The target was a subtilisin-like serine protease from Aeropyrum.

Target sequence: MTAGIRLYRVYYSTYNDDVHSRIVEELRSRFGVEVRDHRSTVVREFRFVEVLLGEPGREAEIEEAVKSHGDSVFGVKVEWIDTTR

Starting nanobody, numbered sequentially along the chain: QVQLQESGGGLVQPGSSLRLSCAASGFTSDDYQDHWVRQAPGKGPEWVSIIDGKTGEINYATSVKGRFSISRDNPSKTLYLQMNSLRPEDSAVYYCARIDFGDFEGVTFPFDIIYRGQGTQVTVSS

The two are predicted to dock like this:
């Protein structure tokens, strides 16, 4: 049924669109992968991105990369998604 | 039929305290993040605070650190924001919002997992 999905879902809050853009660019460059940015329809400050890195175990590394963008970034959560089992 | 309902706003003088409440009903998951967000007239929304419902982790916007305190009462399913040493620049409509990470089955995008109340007005003026 499901084509294999192996990626990270990354959630965080920030008002600052420039900070958000820098986070997306860092995730793309640091991991060498595509990053998909999805916009909230209810709370614009809530950010949701998909990091198309197909290997497990990188949650802490991704979390640190996001948190490193300063005090305006909050509520960071990283989920590994694997539907190939 | 999930619902978030804010209350506790009002008109107060600078230096006063207020406690906002946000009653949550209809939610079934313990995997969520609750936020306070405020919006003053003519300004963009300003994030205020977060509490993670699963881990209990808390954080604040720099502008309110040391003055505001977020908490949650699990039995009553109520989120609180204690606001001390209020300033005129704290005047805004305050919203609670929940991001419900809930059930993994059929994983959904954020459109369906973010809920917000109607807001409660806080006005700080002399």
């Amino acid at each position: 049924m499901t084509a294999g999905i192996r990626l990270y879902r990354v959630y965080y809050s920030t008002y600052n669109d420039d900070v958000h853009s820098r986070i997306v660019e860092e995730l793309r460059s640091r991991f060498g992968v595509e990053v998909r940015d999805h916009r909230s329809t209810v709370v614009r400050e809530f950010r949701f991105v998909e990091v198309l890195l197909g290997e497990p175990g990188r949650e802490a590394e991704i979390e640190e990369a996001v948190k490193s963008h300063g005090d305006s970034v909050f509520g960071v959560k990283v989920e590994w998604i694997d539907t190939t089992r | 039929q999930v619902q978030l309902q804010e209350s506790g706003g009002g008109l107060v003088q600078p230096g006063s305290s207020l406690r906002l409440s946000c009653a949550a009903s209809g939610f079934t998951s313990d995997d969520y993040q609750d936020h306070w967000v405020r919006q003053a007239p003519g300004k963009g929304p300003e994030w205020v605070s977060i509490i993670d419902g699963k881990t209990g982790e808390i954080n604040y916007a720099t502008s309110v650190k040391g003055r505001f305190s977020i908490s949650r009462d699990n039995p009553s399913k109520t989120l609180y924001l204690q606001m001390n040493s209020l300033r005129p620049e704290d005047s805004a409509v305050y919203y609670c919002a929940r991001i419900d990470f809930g059930d993994f089955e059929g994983v959904t995008f954020p459109f369906d997992i973010i809920y917000r109340g109607q807001g409660t007005q806080v006005t700080v003026s002399s």

All structures and binding outcomes here were predicted from models of the complex, and none was measured.

The first design made I99P/F101R in the binder's CDR3, where I99 had rested on target F46, and F101 on target Y11 and K77. Judged against the starting nanobody, its predicted hold on the target was looser, so the start remained the current lead. No reliable complex emerged. Losing hydrophobic contact with the target's strands was a plausible cause, though neither mutation could be blamed alone.

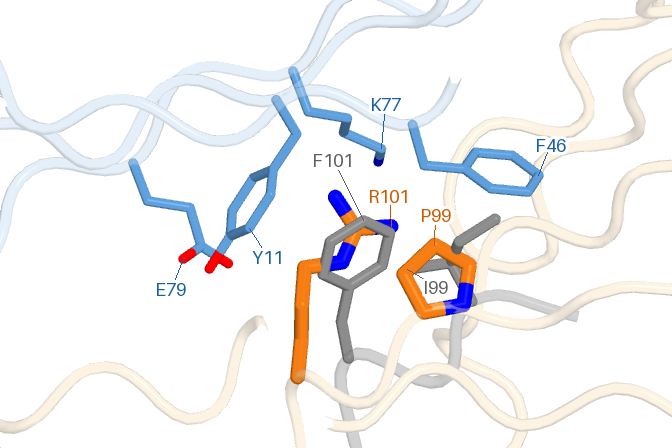
I99P/F101R, with old side chains in gray, new ones in orange, and target Y11, F46, K77 and E79 in blue. These views use one predicted model apiece and draw its polar contacts as dashes; a bond that most other predictions lack is treated as absent in the text.

F111D/I114A changed two other CDR3 residues. F111 had lain against target T41, and I114 against target V42, V43 and F46. Predicted recognition of the target was better, and this design became the current lead. D111 hydrogen-bonded to target S40 and T41 and to the backbone of T41 and V42, while A114 still touched target V42 and V43. A small carboxylate probably suited this loop's hydroxyls and backbone amides better than a phenyl ring, although the two mutations were not separated.

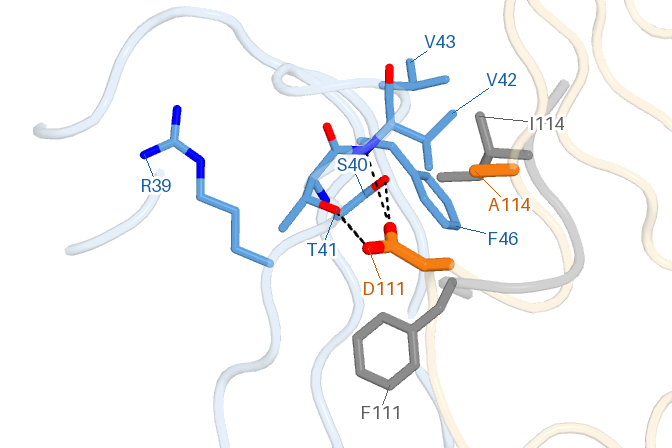
F111D/I114A beside target R39, S40, T41, V42, V43 and F46.

Q33V/N59H altered CDR1 and CDR2. Q33 had hydrogen-bonded to the backbone of target G75, whereas N59 had no consistent partner. Computed affinity, set against the current lead, came out even, and the pair was not kept. V33 lost touch with the target while H59 settled on target F74, so a loss and a gain may have cancelled.

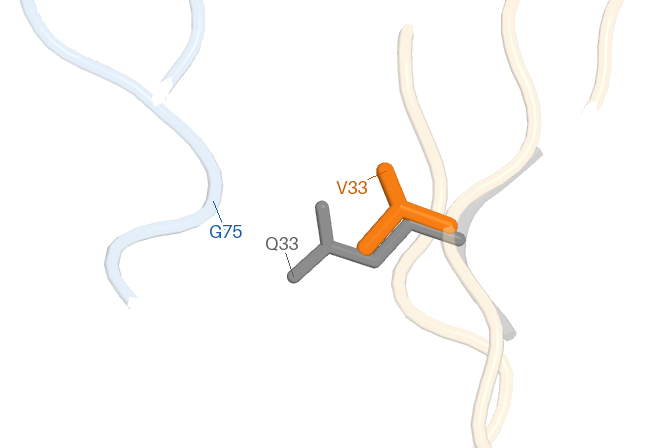
Q33V beside target G75.

In T108D/A114V, both in CDR3, T108 had grazed target R9 and F48, and A114 had sat on target V42 and V43. The modelled hold was neither firmer nor looser than that of the current lead, which stayed. D108 formed a salt bridge with target R9, and V114 traded target V43 for F46. Binder A97 and I99 also lost target V43, perhaps offsetting the new charge pair.

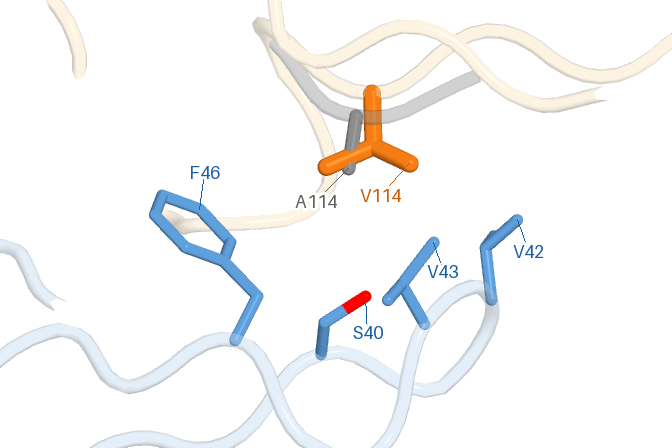
A114V with target S40, V42, V43 and F46.

I99Y/F109Y put two tyrosines into CDR3. I99 had contacted target V43 and F46, while F109 had only brushed target F48. Recognition was predicted to be intact but no better, and the current lead stood. Y99 kept target F46 and hydrogen-bonded to S13 but gave up V43, and Y109 found no steady partner. The exchange of nonpolar for polar contact appeared roughly neutral.

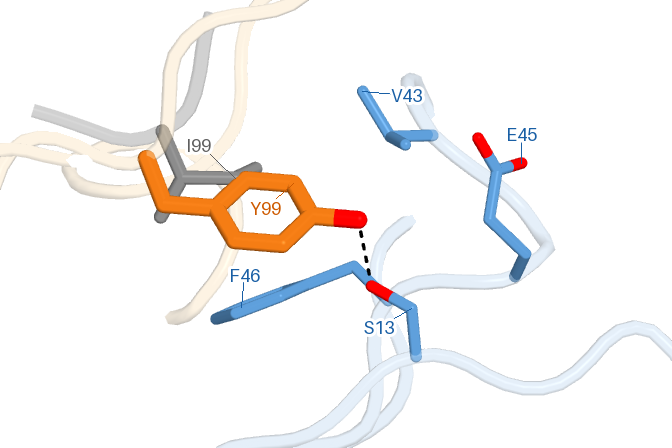
I99Y with target S13, V43, E45 and F46.

F109S alone replaced the phenylalanine that had brushed target F48. Its predicted affinity came out ahead, making it the current lead. S109 made equally little contact, but elsewhere binder H35, P45 and W47 picked up target V43, R44 and E45, respectively. Removing a bulky, scarcely used ring may have let the rest of the binder seat more closely.

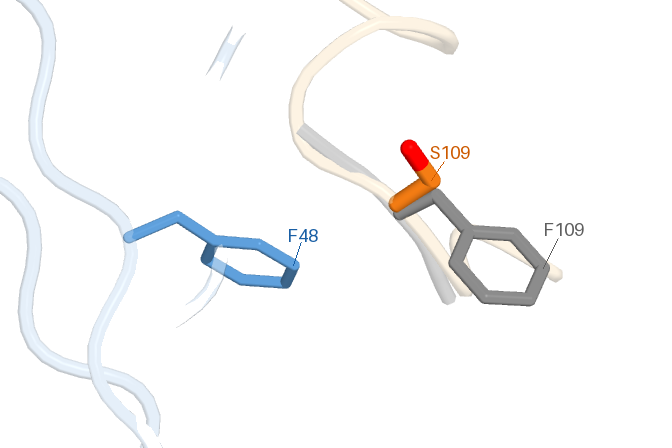
F109S beside target F48.

N59D/P110A paired a CDR2 mutation with one in CDR3. N59 by now leaned on target F74, and P110 nestled among target H38, S40, F46 and F48. Judged against the current lead, the expected hold was about the same, and neither mutation was carried forward. D59 let go of the target, but A110 kept the proline's partners, suggesting that another small nonpolar residue could fill this spot.

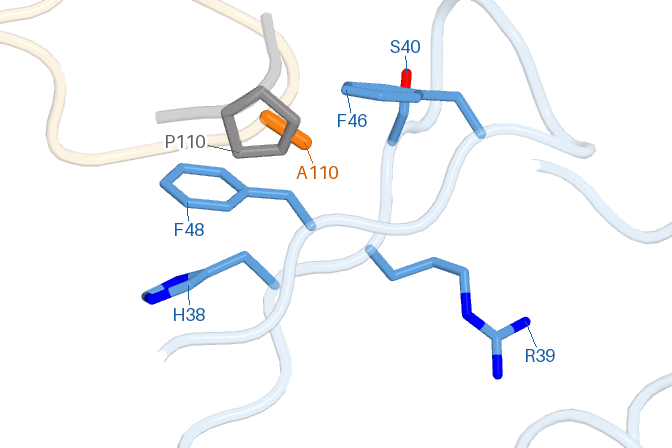
P110A among target H38, R39, S40, F46 and F48.

Q33Y/P110I replaced the CDR1 glutamine bonded to target G75 and that same nestled proline. Predicted recognition was far poorer than in the current lead. The model gave no trustworthy placement, so there were no new contacts to interpret. Either larger side chain might have crowded its site.

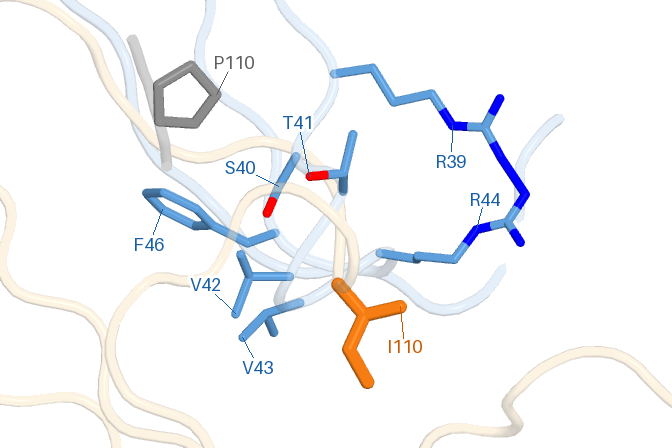
P110I laid onto the earlier design's pose, with target R39, S40, T41, V42, V43, R44 and F46.

Q33L/A97M again changed the partner of target G75, along with A97, which touched target V43 from the base of CDR3. Computed affinity came out behind the current lead. L33 only skimmed target G75, and its side chain could not hydrogen-bond. M97 still reached target V43, but the contacts gained with F109S disappeared. Since Q33V had been tolerated alongside N59H, the missing hydrogen bond may not have been the whole cause, and methionine's bulk could have contributed.

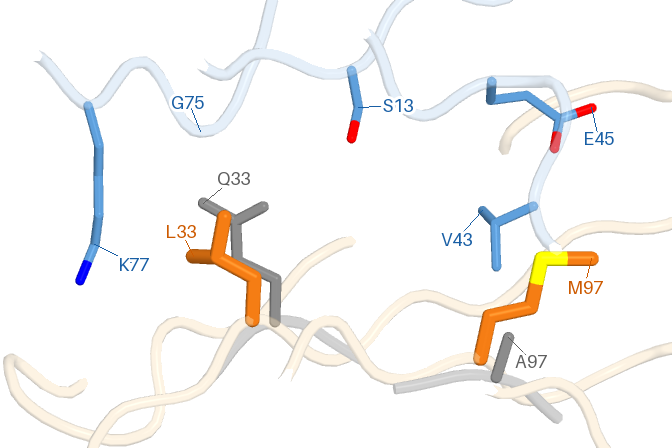
Q33L/A97M with target S13, V43, E45, G75 and K77.

S109Y put a ring back where the CDR3 serine lay at the edge of target F48. Against the current lead, the predicted hold was looser. Y109 hardly engaged target F48 either, and binder I113 gained target Y11, so the contacts did not explain the drop. Together with F109S, it suggested that an aromatic ring was a burden here.

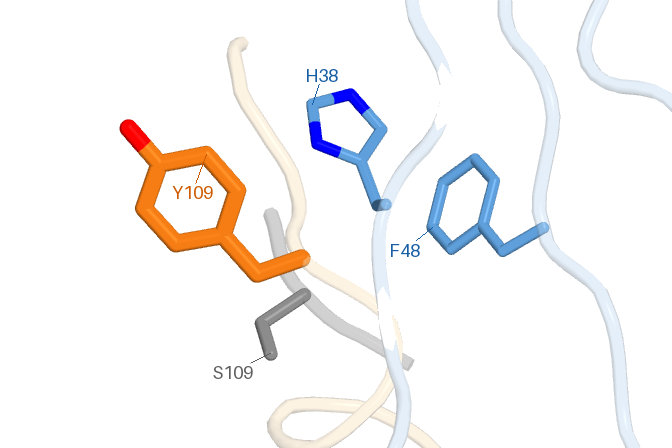
S109Y beside target H38 and F48.

I99L/F101Q changed the CDR3 residues covering target V43 and F46 (from I99) and target Y11, F46 and K77 (from F101). Modelled recognition was poorer than in the current lead. L99 preserved its contacts, whereas Q101 made only glancing contact with target Y11 and K77. The missing ring was the likelier cause, since phenylalanine can lie against both a tyrosine and the hydrocarbon stem of a lysine.

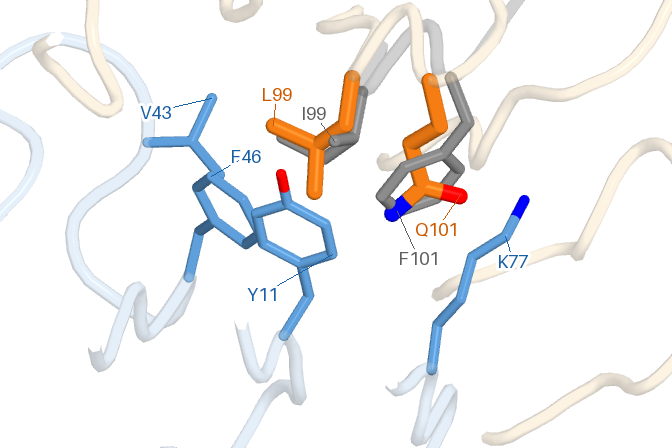
I99L/F101Q with target Y11, V43, F46 and K77.

N59V/F101E replaced the same ring together with the CDR2 asparagine on target F74. Set against the current lead, predicted affinity came out behind. V59 made no lasting contact, and E101 scarcely reached target K77, forming no salt bridge. An opposite charge apparently could not stand in for aromatic packing, though N59V may have shared the cost.

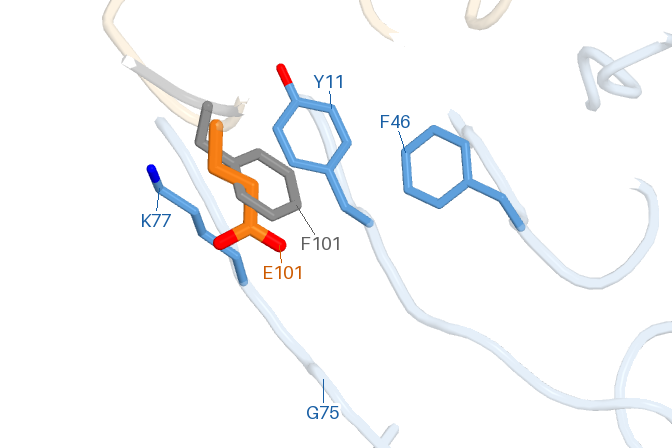
F101E with target Y11, F46, G75 and K77.

F104G/Y115N removed two other CDR3 rings. F104 had lain on target E79, and Y115 had lightly touched target V42 and V43. The computed hold was firmer, and this design became the current lead. G104 just grazed target R9 and N115 remained peripheral, but binder V107 gained target R9 and binder I113 gained target F48. Glycine's flexibility may have helped CDR3 settle onto the strands, although either mutation could have been responsible.

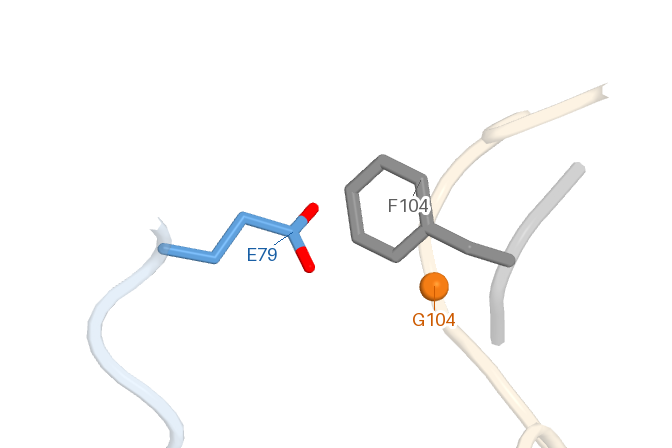
F104G beside target E79.

P110D/D111N changed adjacent CDR3 residues. P110 had fitted against target H38, R39, S40, F46 and F48, and D111 had hydrogen-bonded along target S40 to V42. Predicted recognition was far poorer than in the current lead. Neither new residue held any steady contact. Placing a charge beside the target's phenylalanines while removing one from its polar loop probably mismatched both sites.

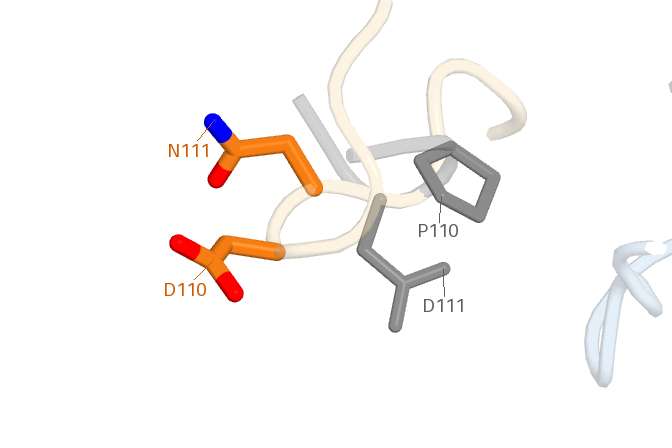
P110D/D111N, with the old binder laid onto the new pose and no target residue near enough to draw.

I50L/D111Q altered I50 in CDR2, which had skimmed target G75, and the aspartate bonded to target S40 to V42. Expected affinity came out far behind the current lead. The binder shifted, with L50 meeting target F74 and Q111 leaving the loop to graze target F48. Glutamine, longer and uncharged, likely could not reproduce the aspartate's hydrogen bonds, though I50L was not tested alone.

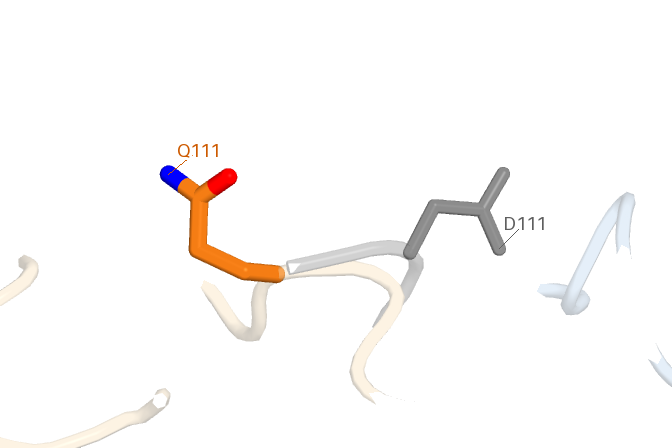
D111Q, with the old binder laid onto the new pose and no target residue within drawing range.

F101W/A114K enlarged two CDR3 side chains. F101 had rested on target Y11 and K77, and A114 on target V42 and V43. Judged against the current lead, the predicted hold was far looser. No dependable pose was found. Tryptophan may have been too large, or lysine ill suited to the target's valines.

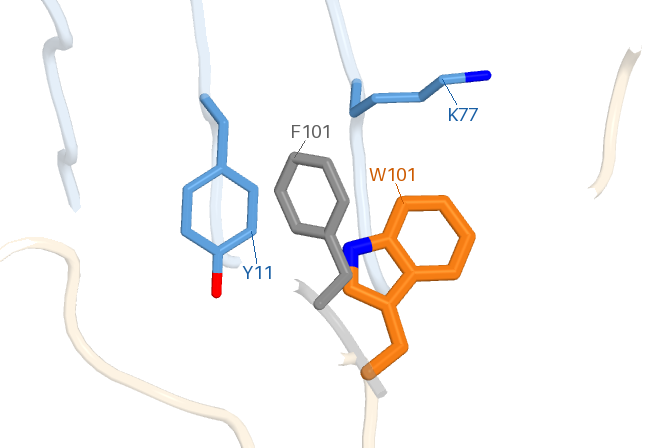
F101W beside target Y11 and K77.

V107Y/P110H changed CDR3's V107, which had touched target R9 and F48 and made a backbone hydrogen bond with R9, and the proline seated between the target's strands and loop. Computed recognition was far poorer than in the current lead. Y107 turned to target I5 and hydrogen-bonded to target E50, while H110 retained only target H38. Binder D111 also lost its packing against target S40, suggesting that the added bulk had unseated this stretch.

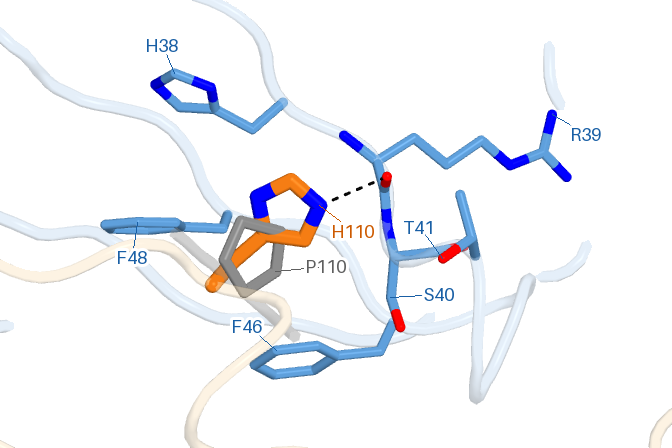
P110H with target H38, R39, S40, T41, F46 and F48.

D111N/I113F replaced the loop-bound aspartate and the CDR3 isoleucine lying across target Y11, F46 and F48. Modelled affinity came out far behind the current lead. F113 kept the same partners, and N111 lost only the hydrogen bond to the backbone of target V42, while binder V107 no longer packed against target R9 and F48. These modest changes did not fully explain so large a drop, but asparagine lacks the charge and swaps an acceptor oxygen for a donor group, which may have mattered against backbone amides.

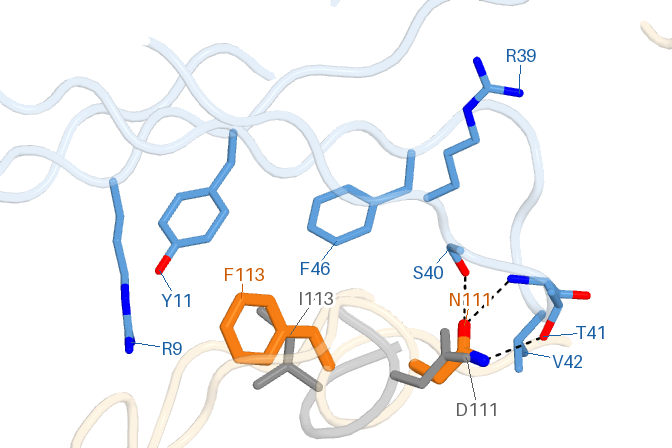
D111N/I113F with target R9, Y11, R39, S40, T41, V42 and F46.

The best design overall combined F111D/I114A, F109S and F104G/Y115N. It was predicted to bind far better than the start, with moderate confidence in its modelled interface.

Its sequence was: QVQLQESGGGLVQPGSSLRLSCAASGFTSDDYQDHWVRQAPGKGPEWVSIIDGKTGEINYATSVKGRFSISRDNPSKTLYLQMNSLRPEDSAVYYCARIDFGDGEGVTSPDDIANRGQGTQVTVSS

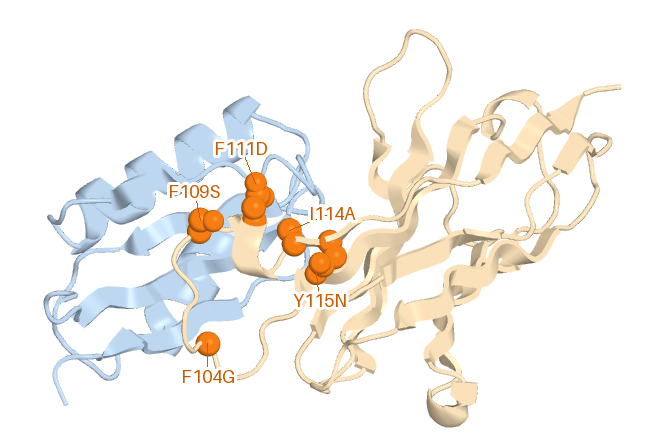
The whole final complex, with the target in pale blue, the binder in pale orange, and side chains that differ from the start as orange spheres.

The predictions favored a binder whose CDR3 paired a polar anchor with closely fitted hydrophobic packing. The anchor was aspartate at 111, hydrogen-bonded to the target's S40 to V42 loop, beside a small proline or alanine at 110. Binder F101 covered target Y11 and K77, while nonpolar residues at 97, 99, 107, 113 and 114 covered the target surface around V42, V43, F46 and F48. Outside CDR3, binder D31 paired with target K77, Q33 and H35 hydrogen-bonded to target G75 and E45, and W47 lay on target Y15 and F74.

The models also favored shedding peripheral rings, with serine at binder position 109 and, as a pair, glycine at 104 and asparagine at 115. They disfavored designs that replaced D111, even with an amide, put bulk or charge at 110, or exchanged F101 for a polar, charged or larger residue, although each of those warnings came from paired mutations.